# Designing a minibinder against alkaline phosphatase

The target was an alkaline phosphatase from an uncultured Gammaproteobacteria bacterium.

Target sequence: MSVDVIQTGDANDNQLMGDDADNIIRGLAGDDTITGNQGDDALSGGLGSDTFDYNSNNDGHDIITDFNLSEGDKLDISDLIDYQSGDNLADFVGIENIGNDSIVHIDLDGAGSGQSYVSITLFNTTLSFEDLSNANALIVL

Starting binder: QRRTAAEIAKKMLDKLRENGMSDMVDRAVRQAEEQARQNPEQGEQRAMLEAFAKALQALDEQEQQQQA

Every structure and binding outcome here was computed, and none was measured experimentally.

## Charged surfaces: target Asp22, Asp40 and Arg26

Trial 1 changed the binder's Lys11 to Arg and Gln64 to Arg, and the modelled complex seemed about as tightly bound as with the parent (the best design so far). Lys11, on helix 1, had formed salt bridges with target Asp22 and Asp40. Arginine kept only the Asp22 bridge, apparently enough here, while position 64 remained peripheral. Neither substitution was kept.

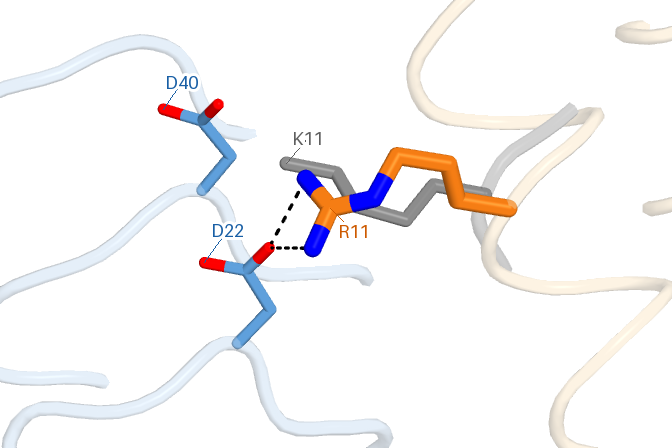
Lys11 to Arg beside target Asp22 and Asp40, with the old side chain gray, the new one orange and target residues blue. Here and below, any dashes link polar atoms that lie close in one sampled model; a bond that most other predictions lack is treated as absent in the text.

Carrying Gln42 to Met and Leu59 to Lys, the trial 2 binder was predicted to bind worse than the parent. Loop position 42 made no lasting contact either way. On helix 3, Lys59 lay against target Arg26 as leucine had, so the pairing of like charges may have been the cost.

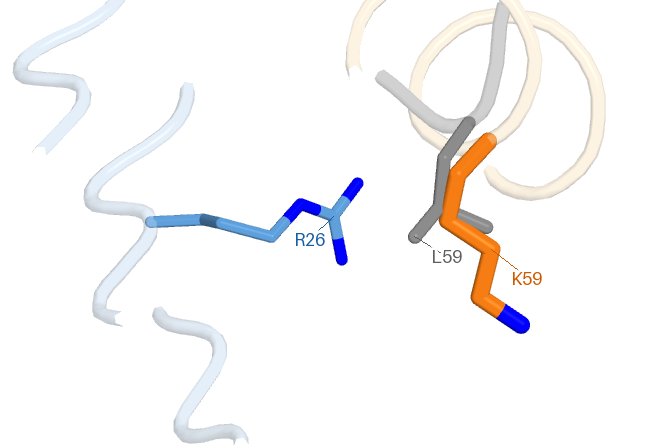
Leu59 to Lys beside target Arg26.

In trial 3, Glu50 to Phe, Ala53 to Leu and Leu56 to Asp made the modelled binder stick less tightly. Phe50 found no stable partner, and Leu53 stayed against target Phe123. Asp56 traded leucine's packing on target Arg26 and Thr65 for a salt bridge to Arg26 and a hydrogen bond to target Ser44. Those bonds may not have repaid the cost of stripping water from a carboxylate.

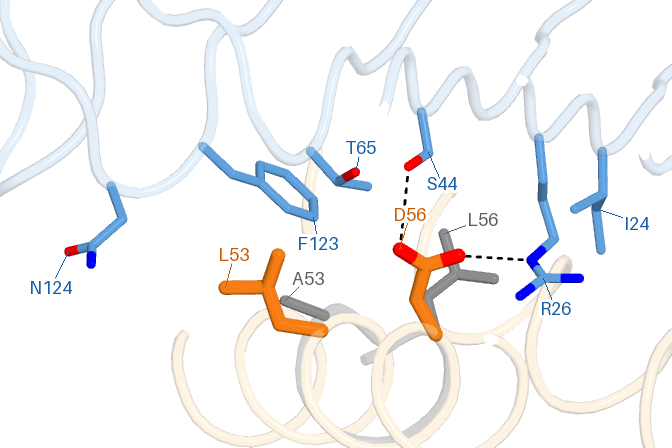
Leu56 to Asp and Ala53 to Leu among target Arg26, Ser44, Thr65 and Phe123.

## Hydrophobic surfaces: target Ile24, Ile63 and Phe123

Leu16 to Ile, Leu49 to Ile and Glu63 to Ala made for a worse predicted binder in trial 4. Ile16 still met target Ile24, and binder position 63 remained marginal. Ile49 kept target Phe123 but lost target Ile63, and the binder's Phe52 left Ile24. Isoleucine branches closer to the backbone than leucine, which may have spoiled the fit.

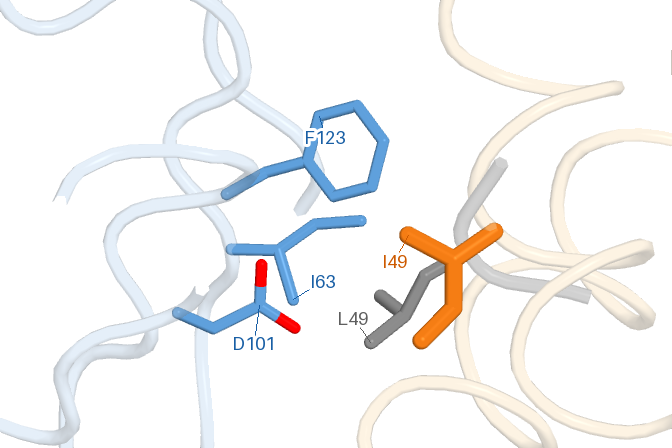
Leu49 to Ile near target Ile63 and Phe123.

The effect of Leu49 to Arg, Glu50 to Lys and Glu63 to Leu in trial 5 was weaker predicted binding. Arg49 gave up target Ile63 and formed a salt bridge with target Asp101, while the binder's Arg46 lost its own, suggesting competition for that carboxylate. Lys50 had no lasting contact, and Leu63 rested on target Thr8.

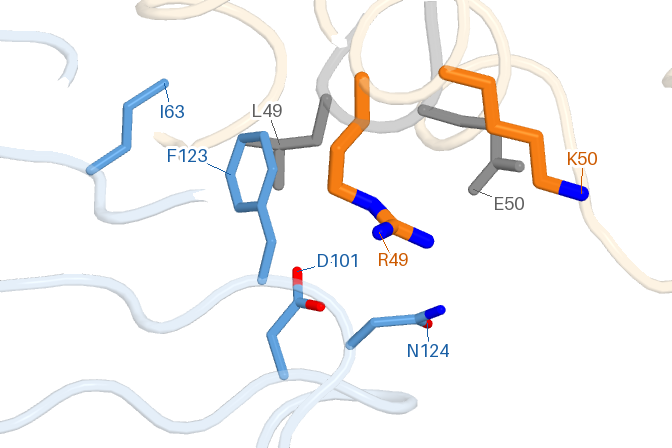
Leu49 to Arg and Glu50 to Lys near target Ile63, Asp101 and Phe123.

Trial 6 combined Ala5 to Ile, Leu16 to Ile and Asp60 to Val, and predicted affinity was lowered. Position 5 shifted from target Ile63 and Thr121 to target Ile103, perhaps for lack of room. Val60 could not reproduce aspartate's salt bridge to target Arg26 or its hydrogen bond to target Ser44. As in trial 4, Ile16 coincided with the binder's Phe52 leaving target Ile24.

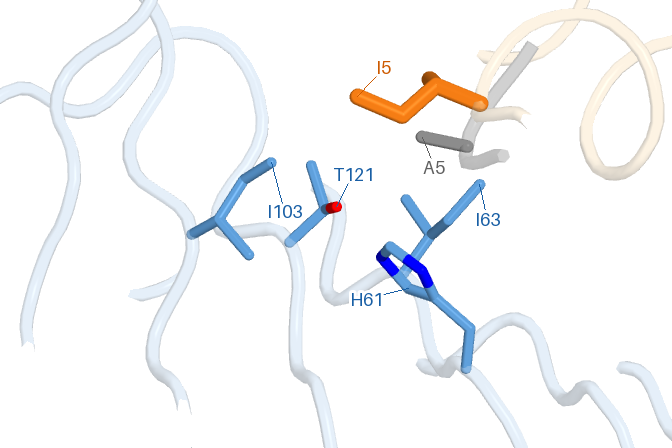
Ala5 to Ile among target Ile63, Ile103 and Thr121.

## Around target Ile6 and the flanking helices

With Met21 to His and Gln57 to Lys in trial 7, the modelled complex seemed about as tightly bound. Met21, on helix 2, had only grazed target Ile6, and neither His21 nor either residue at 57 held a contact. Little was probably at stake, and the parent was retained.

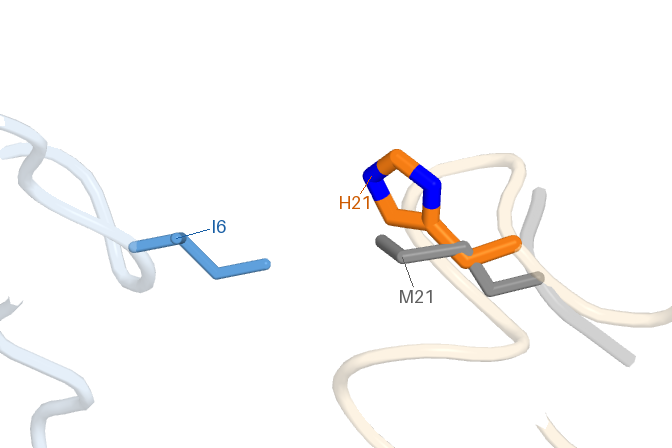
Met21 to His near target Ile6.

Carrying Arg3 to Gln, Lys11 to Trp and Leu49 to Arg, the trial 8 binder was predicted to bind far worse. It could not be placed reliably on the target, so its contacts were unknown. The substitutions removed two positive charges facing target Asp22 and Asp40 and put a charge where leucine had covered target Ile63 and Phe123. The blame could not be apportioned.

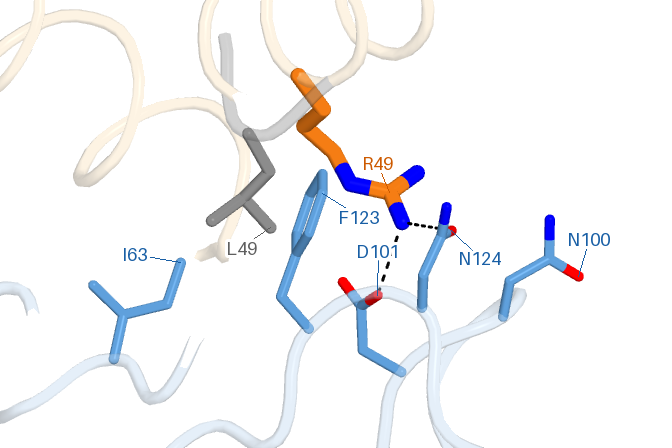
Leu49 to Arg near target Ile63, Asp101 and Phe123.

In trial 9, Leu16 to Lys and Gln67 to Asn were predicted to make the binder stick far less tightly. Again, no trustworthy binding arrangement emerged. Leu16 had sat against target Ile24, a plausibly poor setting for a charge. The shorter Asn67 may also have missed glutamine's contacts with target Asp10 and the backbone of target Ala11.

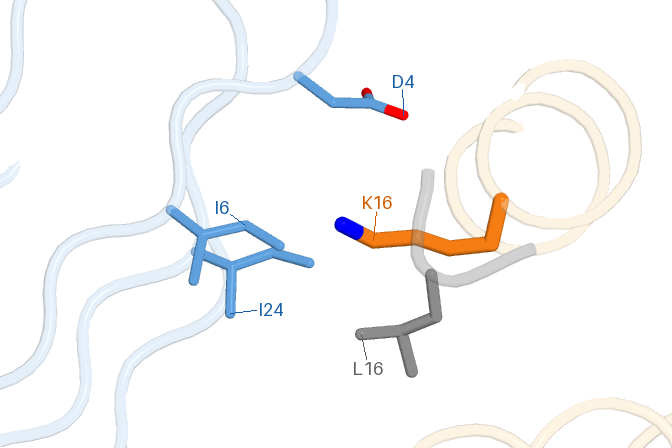
Leu16 to Lys near target Ile6 and Ile24.

## Polar partners: target Asp101, Asn124 and Asp22

Gln1 to Ser, Arg46 to Lys and Ala53 to Val made for a better predicted binder in trial 10, and it became the parent. Lys46 gave up arginine's packing on target Phe123 but kept the salt bridge to target Asp101, packed against that residue and hydrogen-bonded to target Asn124. Val53 reached target Thr65 as well as Phe123, while Ser1 stayed free. A closer fit along helix 3 was plausible, although no substitution was tested alone.

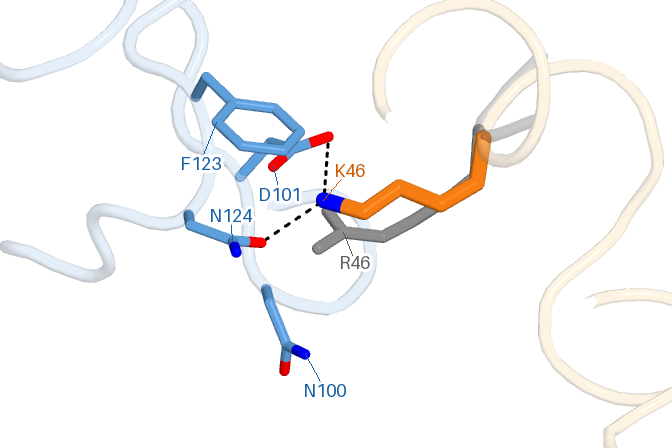
Arg46 to Lys beside target Asp101, Phe123 and Asn124.

In trial 11, Lys15 to Asn and Glu63 to Asn were predicted to weaken binding. Asn15 still touched target Val5 but no longer reached target Asp22. In the new parent, the binder's Glu63 had formed a salt bridge with target Arg26, which neutral asparagine could not. The loss of length and charge may have mattered at both positions.

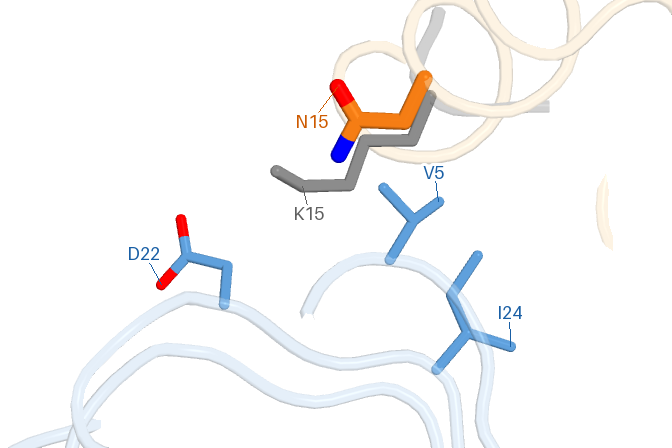
Lys15 to Asn near target Val5 and Asp22.

Trial 12 combined Arg3 to Met, Leu16 to Tyr and Lys46 to Arg, and predicted affinity was sharply lowered. Met3 lost the salt bridge to target Asp40, while Tyr16 added target Ile6 to its Ile24 contact. Arg46 bonded to both target Asp101 and Asn124, so the Asn124 bond was not peculiar to lysine. The contacts did not explain so large a drop.

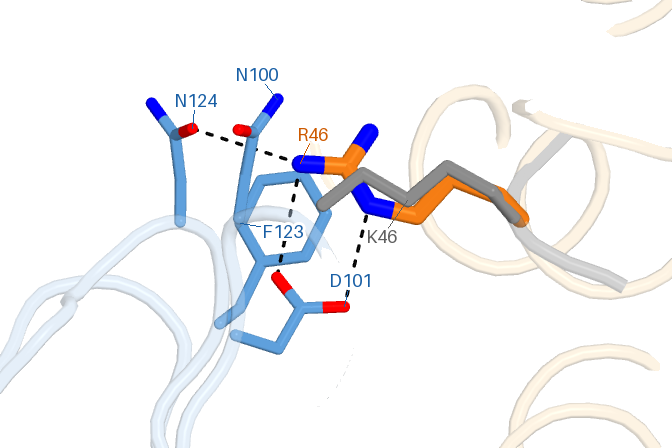
Lys46 to Arg beside target Asp101, Phe123 and Asn124.

## The binder's N-terminus

With Arg2 to Lys and Thr4 to Val in trial 13, the modelled complex seemed more loosely bound. Arg2 had packed against and hydrogen-bonded to target Tyr117, whereas Lys2 found no partner. Val4, like threonine, only brushed target His61, and the binder's Arg3 lost its backbone hydrogen bond there. The terminus was probably left less well anchored.

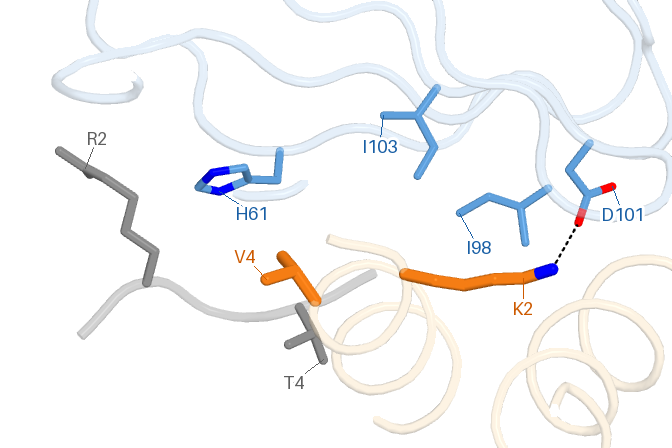
Arg2 to Lys and Thr4 to Val near target His61 and Ile98, with the old binder laid onto the new pose.

Carrying Arg2 to Leu and Ala28 to Gly, the trial 14 binder was predicted to bind better and became the parent. Position 2 moved from target Tyr117 to target Ile98, a natural nonpolar partner for leucine. The binder's Ser1 gained a backbone hydrogen bond to target Glu96 and its Thr4 settled on target His61, although Arg3 lost its bonds to target Asp40 and His61. The rearranged terminus was the likelier cause, but Gly28, off the interface on helix 2, could have contributed indirectly.

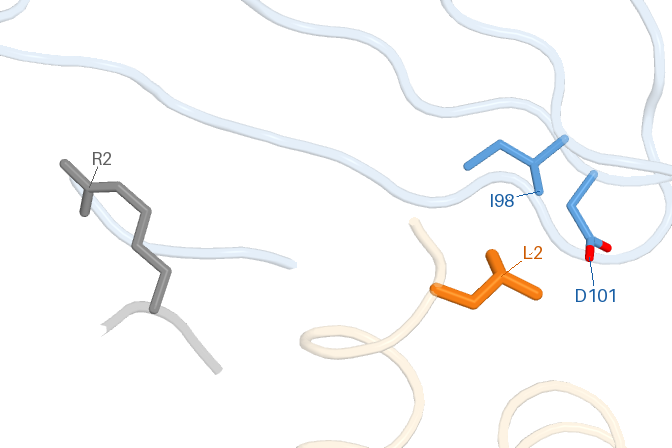
Arg2 to Leu near target Ile98 and Asp101, with the old binder laid onto the new pose.

## Along helices 1 and 3

In trial 15, Lys46 to Leu and Glu50 to Ala made the modelled binder stick far less tightly. Leu46 lost the salt bridge to target Asp101 and the hydrogen bond to target Asn124, while Ala50 still touched target Phe123. Losing that polar anchor was the probable cause, though contacts near the binder's N-terminus also slipped.

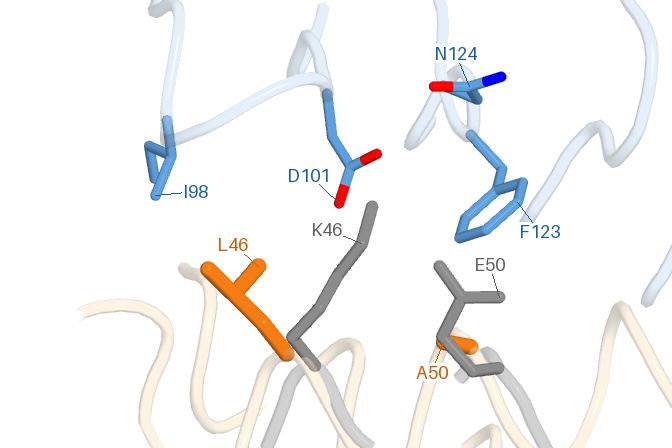
Lys46 to Leu and Glu50 to Ala near target Asp101, Phe123 and Asn124.

Thr4 to Arg and Ala5 to Pro made for an essentially unchanged predicted binder in trial 16, and were not kept. Compact Pro5 preserved alanine's packing on target Ile63 and Thr121; proline is often tolerated at a helix's start. Arg4 added a salt bridge to target Asp40, perhaps offset by the loss of binder Ser1's hydrogen bond to target Glu96.

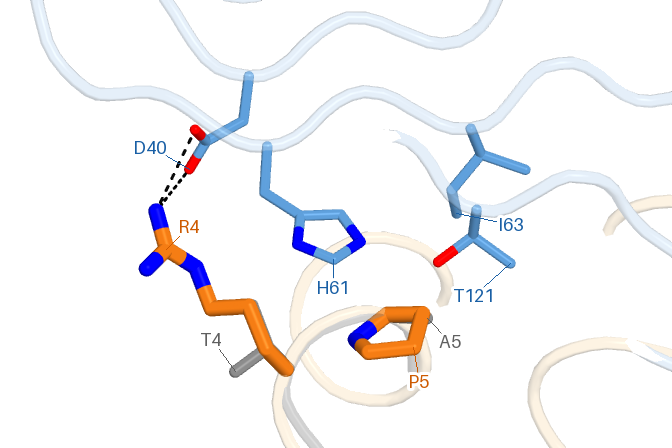
Ala5 to Pro and Thr4 to Arg among target Asp40, His61, Ile63 and Thr121.

The effect of Met12 to Arg and Leu59 to Thr in trial 17 was far weaker predicted binding. Met12 had nestled among target Asp22, Ile24, Asp41 and Ala42. Arginine formed a salt bridge with Asp22, but the binder's Lys11 lost its bridges to target Asp22 and Asp40, suggesting that the new charge displaced an established one. Thr59 also lost leucine's contact with target Arg26.

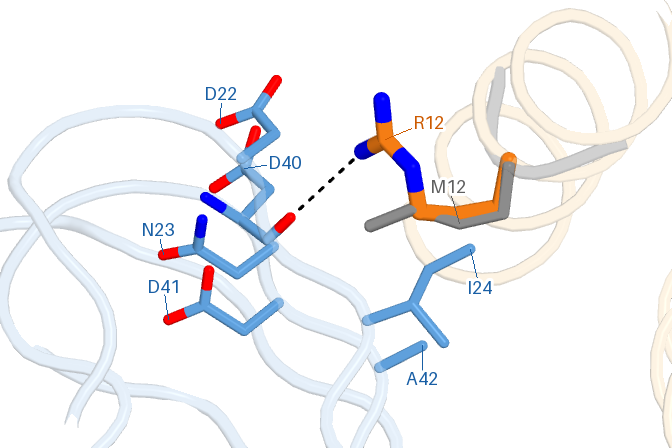
Met12 to Arg among target Asp22, Ile24, Asp40, Asp41 and Ala42.

Trial 18 combined Glu50 to Leu and Ala55 to Ser, and predicted affinity was neither clearly raised nor lowered. Leu50 lay against target Phe123 as glutamate had, suggesting that the contact needed no charge. Position 55 stayed off the interface, and the parent was retained.

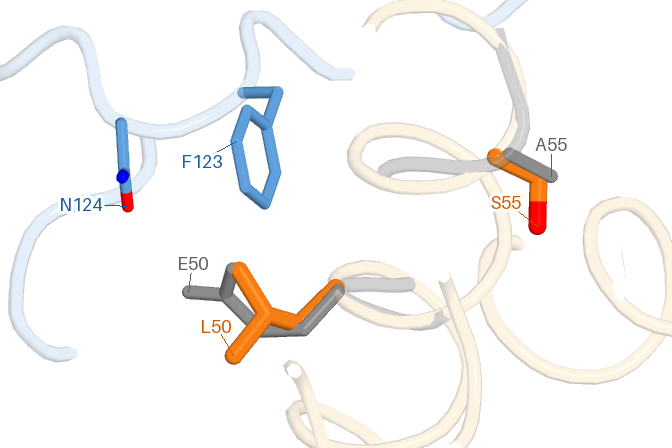
Glu50 to Leu near target Phe123 and Asn124.

## What the target wants

The best design came from trial 14 and carried Gln1 to Ser, Arg2 to Leu, Ala28 to Gly, Arg46 to Lys and Ala53 to Val. It was predicted to bind far better than the starting design, with a confidently modelled interface.

Final binder: SLRTAAEIAKKMLDKLRENGMSDMVDRGVRQAEEQARQNPEQGEQKAMLEAFVKALQALDEQEQQQQA

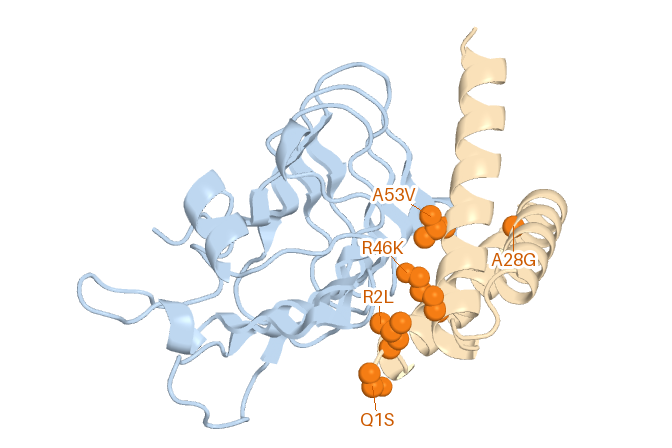
The whole final complex, with the target pale blue, the binder pale orange and side chains that differ from the start as orange spheres.

Although substitutions were always tested in groups, the predictions favored a consistent nonpolar face. The binder's Leu2 met target Ile98, a compact residue at 5 and Ile8 covered target Ile63, and Met12, Leu16 and Phe52 gathered around target Ile24. Its Leu49 and Val53 lay against target Phe123, and Leu59 against target Arg26.

Around that face, the predictions favored complementary charges: a positive residue at binder position 11 and Lys15 near target Asp22, Lys46 for target Asp101, and Asp60 for target Arg26. They disfavored designs that removed the charge at 46, enlarged position 5 to isoleucine, replaced Leu16 or Leu49, or put charges at the packing positions 12, 56 and 59, even when a new salt bridge formed.